Designing a minibinder against a Bacteroides leucine-rich repeat domain-containing protein

Target sequence: MSETAFEGCANLDEFVVIDNKGAYSTQDGILYNRSKTKVVRCPLNKRGIINLPASIGTIGDYAFSSCTGITSIYITETGTIGSCAFSNCTNLESIHIADRWNTVTFIMDYAFENCVKLSSITIPACSKVWGEAFVGCIGMKEIHLKWGYLNSSDLGFLYRLNKDCKIFIPRGHLGTYMKYWTDIDRLVEE

Starting binder sequence: RFFFRDDDLSDAEREAAIARLRRLLRSPEVRELLRRGSGIVFRVGSTVLVIARTRDGNYYVARLD

Computed backbone of the complex, before any changes:
């Protein structure tokens, strides 16, 4: 999908498939690949709470970009949240990302760019977050990490957040985080 | 008017897409879907495209694959 495919179509309410030999599918107006393993594009005018099919493994690049009417989304099986996937979702207040047991969840650059109302997010236990993933999340107050093991590059995205954003970490792991994070007043064990 | 992204389609592909779109737009049902804000996914040969109506009454066309 082109990264700017629908910027001029602010009143786009749904996708309808006429003839594509089953290459794409729709559910609740949202465009998926055939097997509903990938969110291709949410229409710009979609509003409210979004519940994705349990089969989704990928939120495509730009999939929810500029969907200013969505307020909450529940993601149960995602391995990848693509670049700019929720960019400019300016009314997104809540996102739930379920833990995945046997695979890494990737949160790519600009995935939550300018999600200005997103005040808290819990990062899945087995995940990697790109450094620009939360650029413009000016209202972020809490980041909840579940990582018991990490290296020096894993915390890079936190430098893009406001200094008053608290970083919640697993109980008993303060020493692990202090190896790589110097602003210890922001660390909160839970 | 149909607005395409540069480099999405070759000149031949674009011409085929426009021909297909003109035929689709003969349908009152298709025009009504577009007027109401539906993005319509359709195929031209092996290429899958989407068309949506812009705010000023033109059409934006993008390649999905």
């Amino acid at each position: 999908m082109s990264e700017t495919a629908f910027e001029g179509c602010a009143n786009l309410d749904e996708f309808v498939v006429i003839d594509n030999k089953g290459a794409y599918s729709t559910q609740d107006g949202i465009l998926y690949n055939r097997s509903k393993t990938k969110v291709v594009r949410c229409p710009l005018n979609k509003r409210g709470i979004i519940n994705l099919p349990a089969s989704i493994g990928t939120i495509g690049d730009y999939a929810f970009s500029s969907c200013t009417g969505i307020t909450s989304i529940y993601i149960t099986e995602t391995g990848t949240i693509g670049s700019c996937a929720f960019s400019n979702c300016t009314n997104l207040e809540s996102i739930h990302i379920a833990d995945r047991w046997n695979t890494v969840t990737f949160i790519m650059d600009y995935a939550f760019e300018n999600c200005v109302k997103l005040s808290s997010i819990t990062i899945p236990a087995c995940s990697k977050v790109w450094g620009e993933a939360f650029v413009g999340c000016i209202g972020m107050k809490e980041i909840h990490l579940k990582w018991g093991y990490l290296n020096s590059s894993d915390l890079g995205f936190l430098y893009r957040l406001n200094k008053d954003c608290k970083i919640f970490i697993p109980r008993g792991h303060l020493g692990t985080y202090m190896k790589y994070w110097t602003d210890i007043d922001r660390l909160v064990e839970e | 008017r149909f607005f395409f992204r540069d480099d999405d389609l070759s000149d031949a592909e674009r011409e085929a897409a426009i021909a297909r779109l003109r035929r689709l737009l003969r349908s009152p049902e298709v025009r009504e879907l577009l007027r109401r804000g539906s993005g319509i996914v359709f195929r031209v040969g092996s290429t899958v495209l989407v068309i949506a109506r812009t705010r000023d009454g033109n059409y934006y066309v993008a390649r999905l694959d």

All structures and changes in binding described here are computational predictions, and none has been checked by experiment.

1. Arg20Tyr/Arg36Tyr is predicted to weaken binding greatly. In the starting design, binder Arg20 reaches from the first helix to form a salt bridge with target Asp19, while Arg36 only grazes target Asp13. Tyrosine cannot supply that charge pairing, a plausible cost, but the mutant cannot be placed reliably on the target. The starting design remains the baseline.

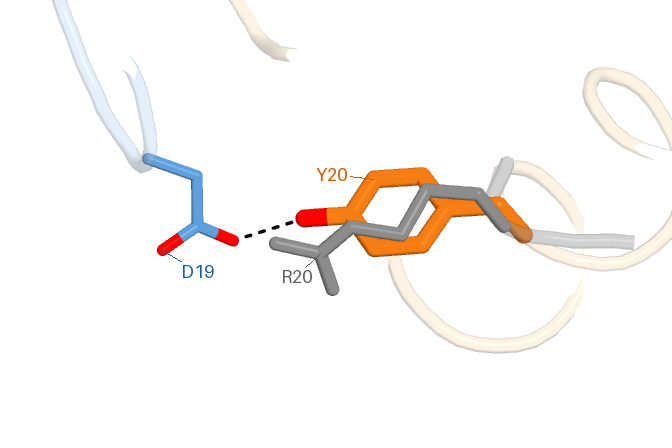
Arg20Tyr beside target Asp19, with the old side chain gray, the new one orange and target residues blue. Throughout, dashed lines are the polar contacts of just the one model drawn; the description keeps to bonds found in a majority of the models.

2. With Arg5Gln/Val48Thr, computed binding goes up. In a binder loop, Gln5 hydrogen bonds to target Ser2, replacing arginine's contacts with Thr4. On the second strand, Thr48 keeps valine's packing against target Tyr24 but leaves Asn20. Binder Leu24 and Phe42 now pack on target Ile18, which may outweigh the hydrogen bonds lost at binder Arg43 and Tyr60. Both mutations enter the baseline.

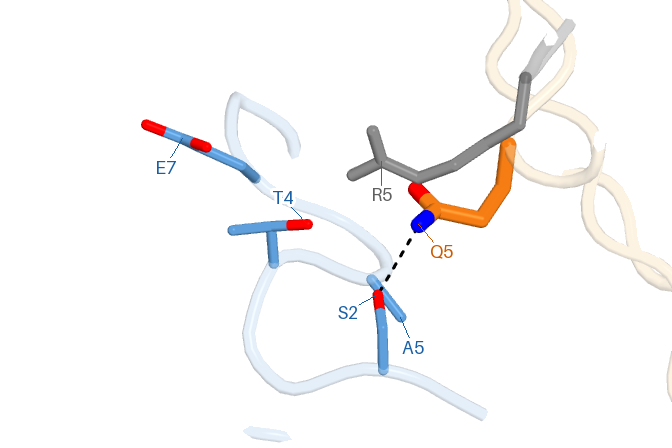
Arg5Gln with target Ser2, Thr4, Ala5 and Glu7.

3. Gln5Glu/Gly37Leu/Arg55Lys is predicted to be tolerated, with no clear gain. Binder Glu5 loses the hydrogen bond to target Ser2, and Lys55 loses arginine's backbone bond to target Gly8. Leu37 keeps glycine's backbone bond to target Asp13 and adds packing there. These loop changes may offset one another, and the baseline stays.

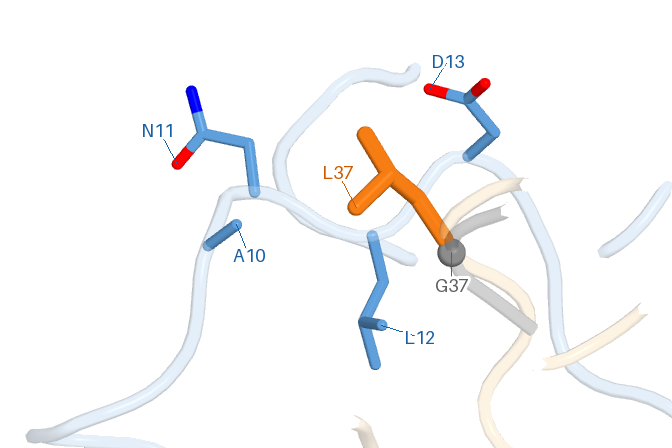
Gly37Leu near target Ala10, Asn11, Leu12 and Asp13.

4. Val30Ile/Ser38Ala/Tyr60Lys is expected to be a stronger binder. On the binder's third strand, Lys60 trades tyrosine's packing on target Ala5 and Phe6 for a hydrogen bond to the Glu7 backbone and packing on Cys9. Lysine's flexible chain and terminal amine plausibly suit this loop's carbonyls. Binder Ala38 gives up serine's hydrogen bond to target Glu14, and Ile30 only brushes target Ile18. The mutations are carried forward together, their separate contributions unknown.

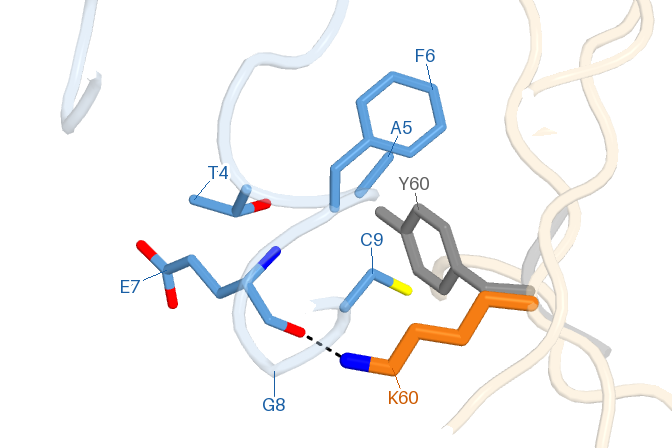
Tyr60Lys against the target stretch from Thr4 to Cys9.

5. The modelled interface deteriorates sharply with Phe42Gly/Arg43His/Leu64Met. Binder Gly42 lacks the ring that packed on target Ile18, and glycine may also loosen the first strand. His43 hydrogen bonds to target Asp19 but loses arginine's salt bridge. Met64 touches the same target residues as leucine (Met1, Tyr24 and Leu31), so the strand mutations are the likelier cause. The baseline is retained.

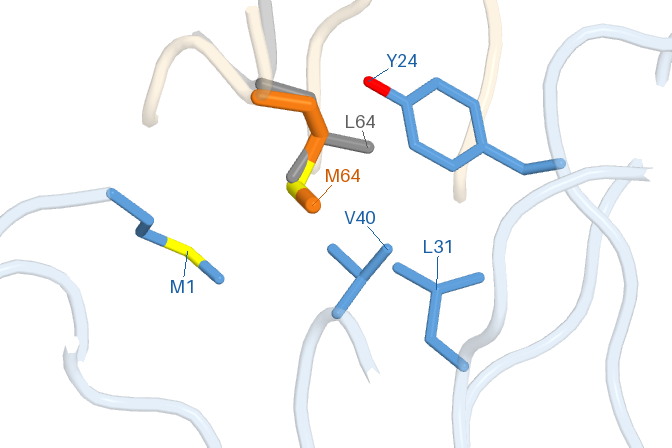
Leu64Met among target Met1, Tyr24, Leu31 and Val40.

6. Arg55Tyr/Asp65Val is predicted to be damaging. Binder position 55 shifts from light contact with target Ala10 and Asn11 to light contact with Gly8, and terminal Val65 skims target Tyr24 much as aspartate did. These marginal contacts do not explain the decline. Neither mutation is kept.

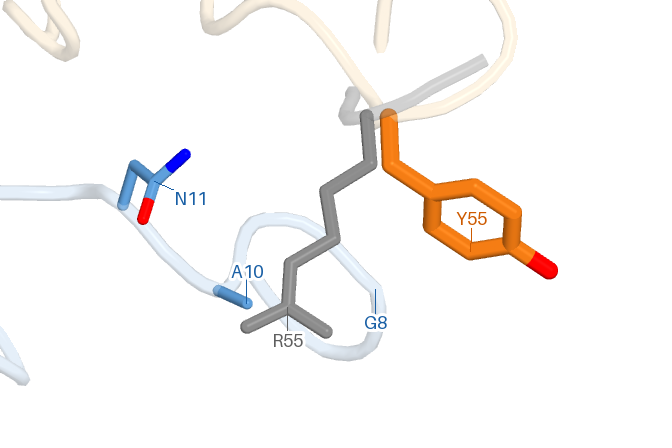
Arg55Tyr near target Gly8, Ala10 and Asn11.

7. For Leu33Ser/Val41Arg/Phe42Leu, computed binding goes down steeply, and no trustworthy pose emerges. In the baseline, binder Val41 forms backbone hydrogen bonds with target Val16 and Ile18 while packing on Val17 and Leu31. A long, charged arginine probably fits this nonpolar site poorly. The smaller binder residues at 33 and 42 could also weaken contact with target Val16 and Ile18. The baseline stands.

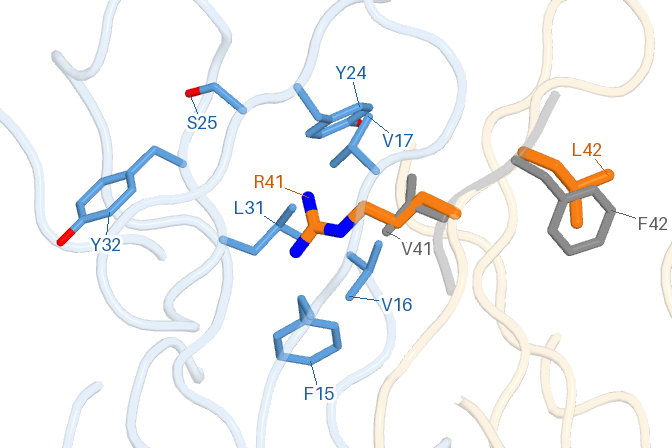
Val41Arg/Phe42Leu laid onto the earlier design's pose, with target Phe15, Val16, Val17, Tyr24 and Leu31 among the residues drawn.

8. Gln5Asp/Ala38Arg/Val41Ile is expected to be a weaker binder. Binder Asp5 still hydrogen bonds to target Ser2, Arg38 gains salt bridges to target Asp13 and Glu14, and Ile41 retains the backbone pairing while also reaching target Phe15. However, binder Lys60 loses its bond to the target Glu7 backbone. That may contribute, though the contacts give no clear explanation, and the baseline is unchanged. Added contacts alone do not guarantee a better prediction.

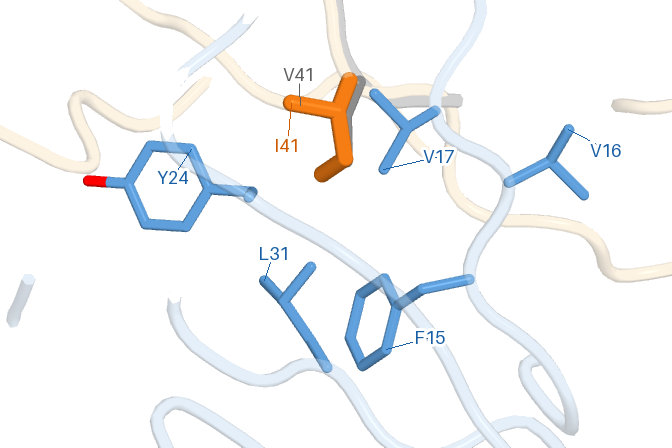
Val41Ile with target Phe15, Val16, Val17, Tyr24 and Leu31.

9. Gln5Tyr/Val41Trp is predicted to weaken binding severely. The binding geometry is too uncertain to assign new contacts. Tryptophan may be too bulky for the space binder Val41 occupies against target Val17 and Leu31, while Tyr5 replaces the glutamine that bonded to target Ser2. Both mutations are dropped.

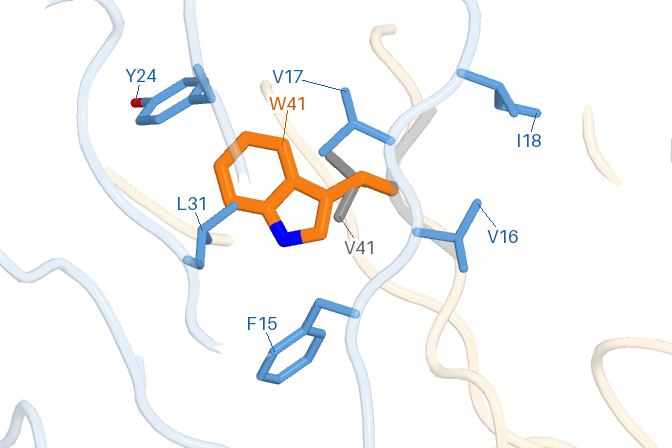
Val41Trp near target Phe15, Val16, Val17, Ile18, Tyr24 and Leu31.

10. Ile40Val/Arg55Pro leaves computed binding essentially unchanged. Binder Val40 packs on target Ile18 as isoleucine did, suggesting that either branched, nonpolar side chain serves on this strand. Pro55, like arginine before it, sits at the fringe of the interface, now just touching target Gly8. The baseline stays as it is.

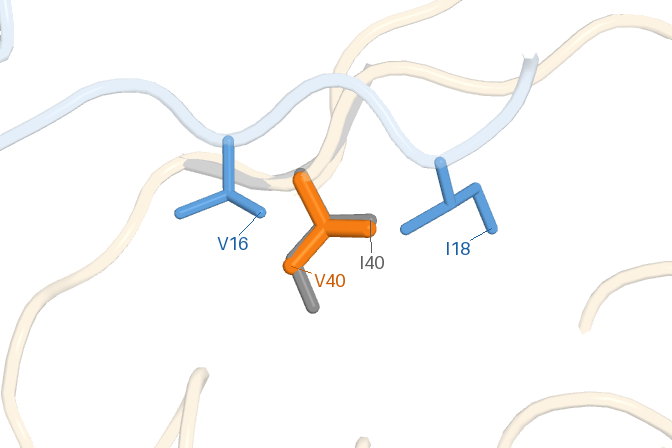
Ile40Val beside target Val16 and Ile18.

11. Gln5Tyr/Lys60Arg/Leu64Tyr is expected to be a much weaker binder. Binder Tyr5 hydrogen bonds to target Thr4 instead of Ser2, and Arg60 bonds to the backbone of target Ala5 instead of Glu7. Tyr64 keeps packing on target Tyr24 and Leu31 and gains a backbone bond to Tyr24, but leaves Met1. The larger side chains may fit less comfortably, although these contact swaps hardly account for so large a drop. None is adopted.

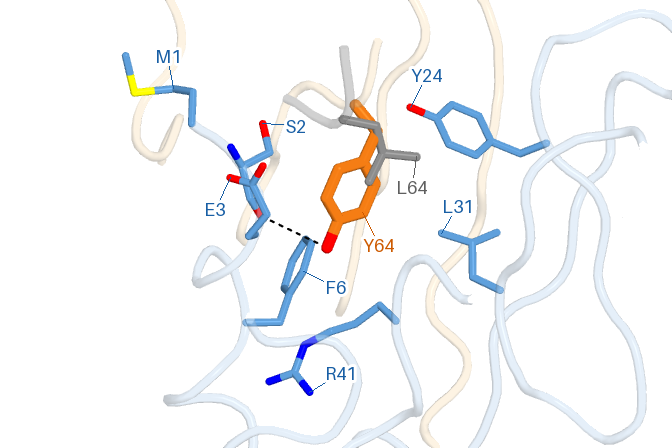
Leu64Tyr with nearby target residues, including Met1, Phe6, Tyr24 and Leu31.

12. With Gln5Glu/Thr54Val/Leu64Ala, the modelled interface deteriorates. Binder Ala64 still contacts target Tyr24 but no longer packs on Met1 or Leu31, probably leaving this hydrophobic patch underfilled. Glu5 hydrogen bonds to target Thr4 in place of Ser2, and Val54 adds packing on target Gly8 and Cys9, apparently without making up the loss. The baseline holds.

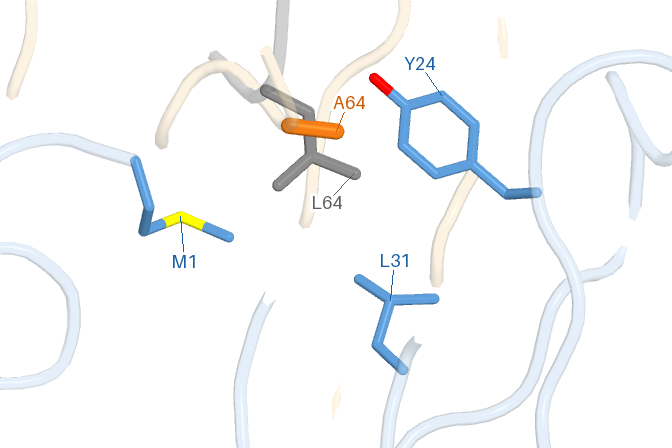
Leu64Ala facing target Met1, Tyr24 and Leu31.

13. Arg43Trp/Ala52Glu is predicted to be highly damaging. Binder Trp43 packs on target Asp19 and Lys21 but cannot form arginine's salt bridge. On the second strand, Glu52 trades alanine's packing on target Phe6 for Cys9 and Leu12, placing a charge against largely nonpolar neighbors. Binder Lys60 also loses its bond to target Glu7. Either mutation could be responsible, and neither is kept.

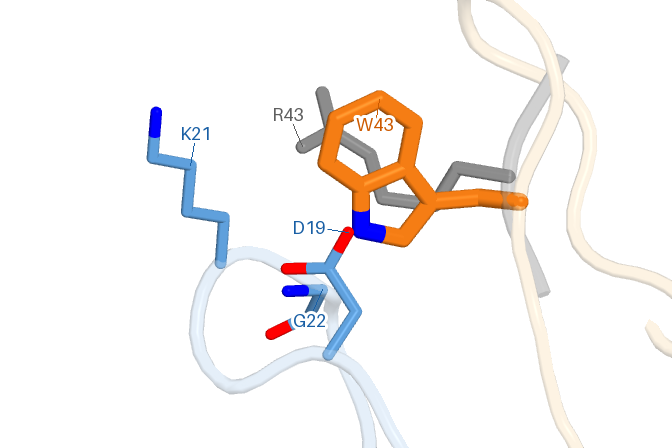
Arg43Trp beside target Asp19, Lys21 and Gly22.

14. Arg55Pro/Ala62Ile is predicted to be advantageous. On the binder's third strand, Ile62 packs against target Ala5 and Phe6, which alanine scarcely reached. Binder Lys60 gains hydrogen bonds to the target backbone at Thr4 and Ala5, though some packing is lost elsewhere. Pro55 remains peripheral and also appeared in neutral mutant 10, so Ile62 is the more plausible source of the gain, without having been tested alone. This mutant becomes the baseline.

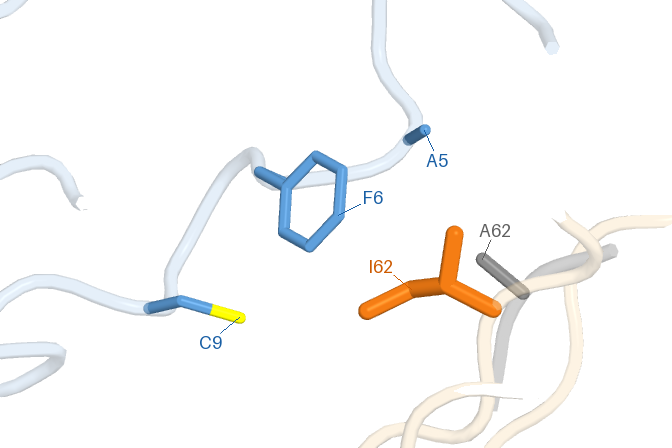
Ala62Ile against target Ala5, Phe6 and Cys9.

15. Computed binding goes far down with Ile40Asn/Val41Asp, and the model finds no dependable arrangement for the complex. In the baseline, these binder residues pack along the target strand from Phe15 to Ile18. A polar amide and a carboxylate would be costly to bury there and are less suited to strand formation, which may disrupt the backbone pairing. The baseline is kept.

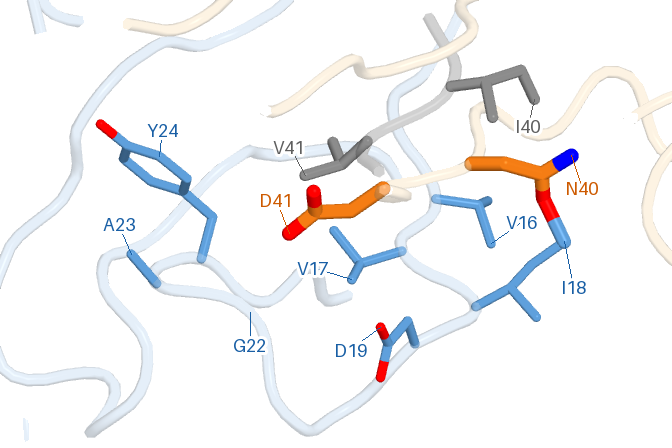
Ile40Asn/Val41Asp with target residues including Val16, Val17, Ile18 and Tyr24.

The best design overall is mutant 14, which carries Arg5Gln/Val30Ile/Ser38Ala/Val48Thr/Arg55Pro/Tyr60Lys/Ala62Ile. Its interface is modelled with confidence, and it is predicted to bind far more strongly than the starting design.

Final binder sequence: RFFFQDDDLSDAEREAAIARLRRLLRSPEIRELLRRGAGIVFRVGSTTLVIARTPDGNYKVIRLD

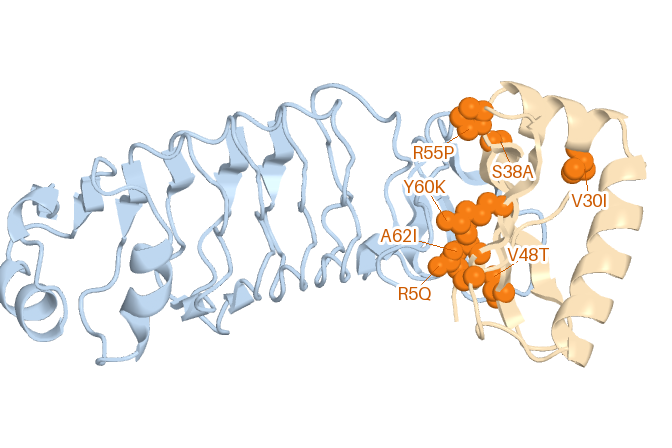
The whole final complex, with the target pale blue, the binder pale orange and side chains that differ from the start shown as orange spheres.

The predictions favor a binder that pairs its backbone, through Gly37, Gly39 and Val41, with target residues Asp13 to Ile18. Compact, branched, nonpolar side chains suit binder positions 40 and 41, with Phe42 and Leu24 covering target Ile18 and Arg43 pairing with target Asp19. Around this core, they favor binder Val50 against target Phe15, Ile62 against Ala5 and Phe6, and Leu64 against Tyr24 and Leu31, with Thr48 also resting on that tyrosine. The target's N-terminal loop appears to suit flexible hydrogen-bond donors, here binder Gln5 and Lys60.

The predictions disfavor charge or great bulk at binder position 41, a polar residue at 40, charge at 52, loss of the arginines at 20 or 43, and shrinking Phe42 or Leu64. Because every mutant combined changes, these preferences are inferences from groups of mutations.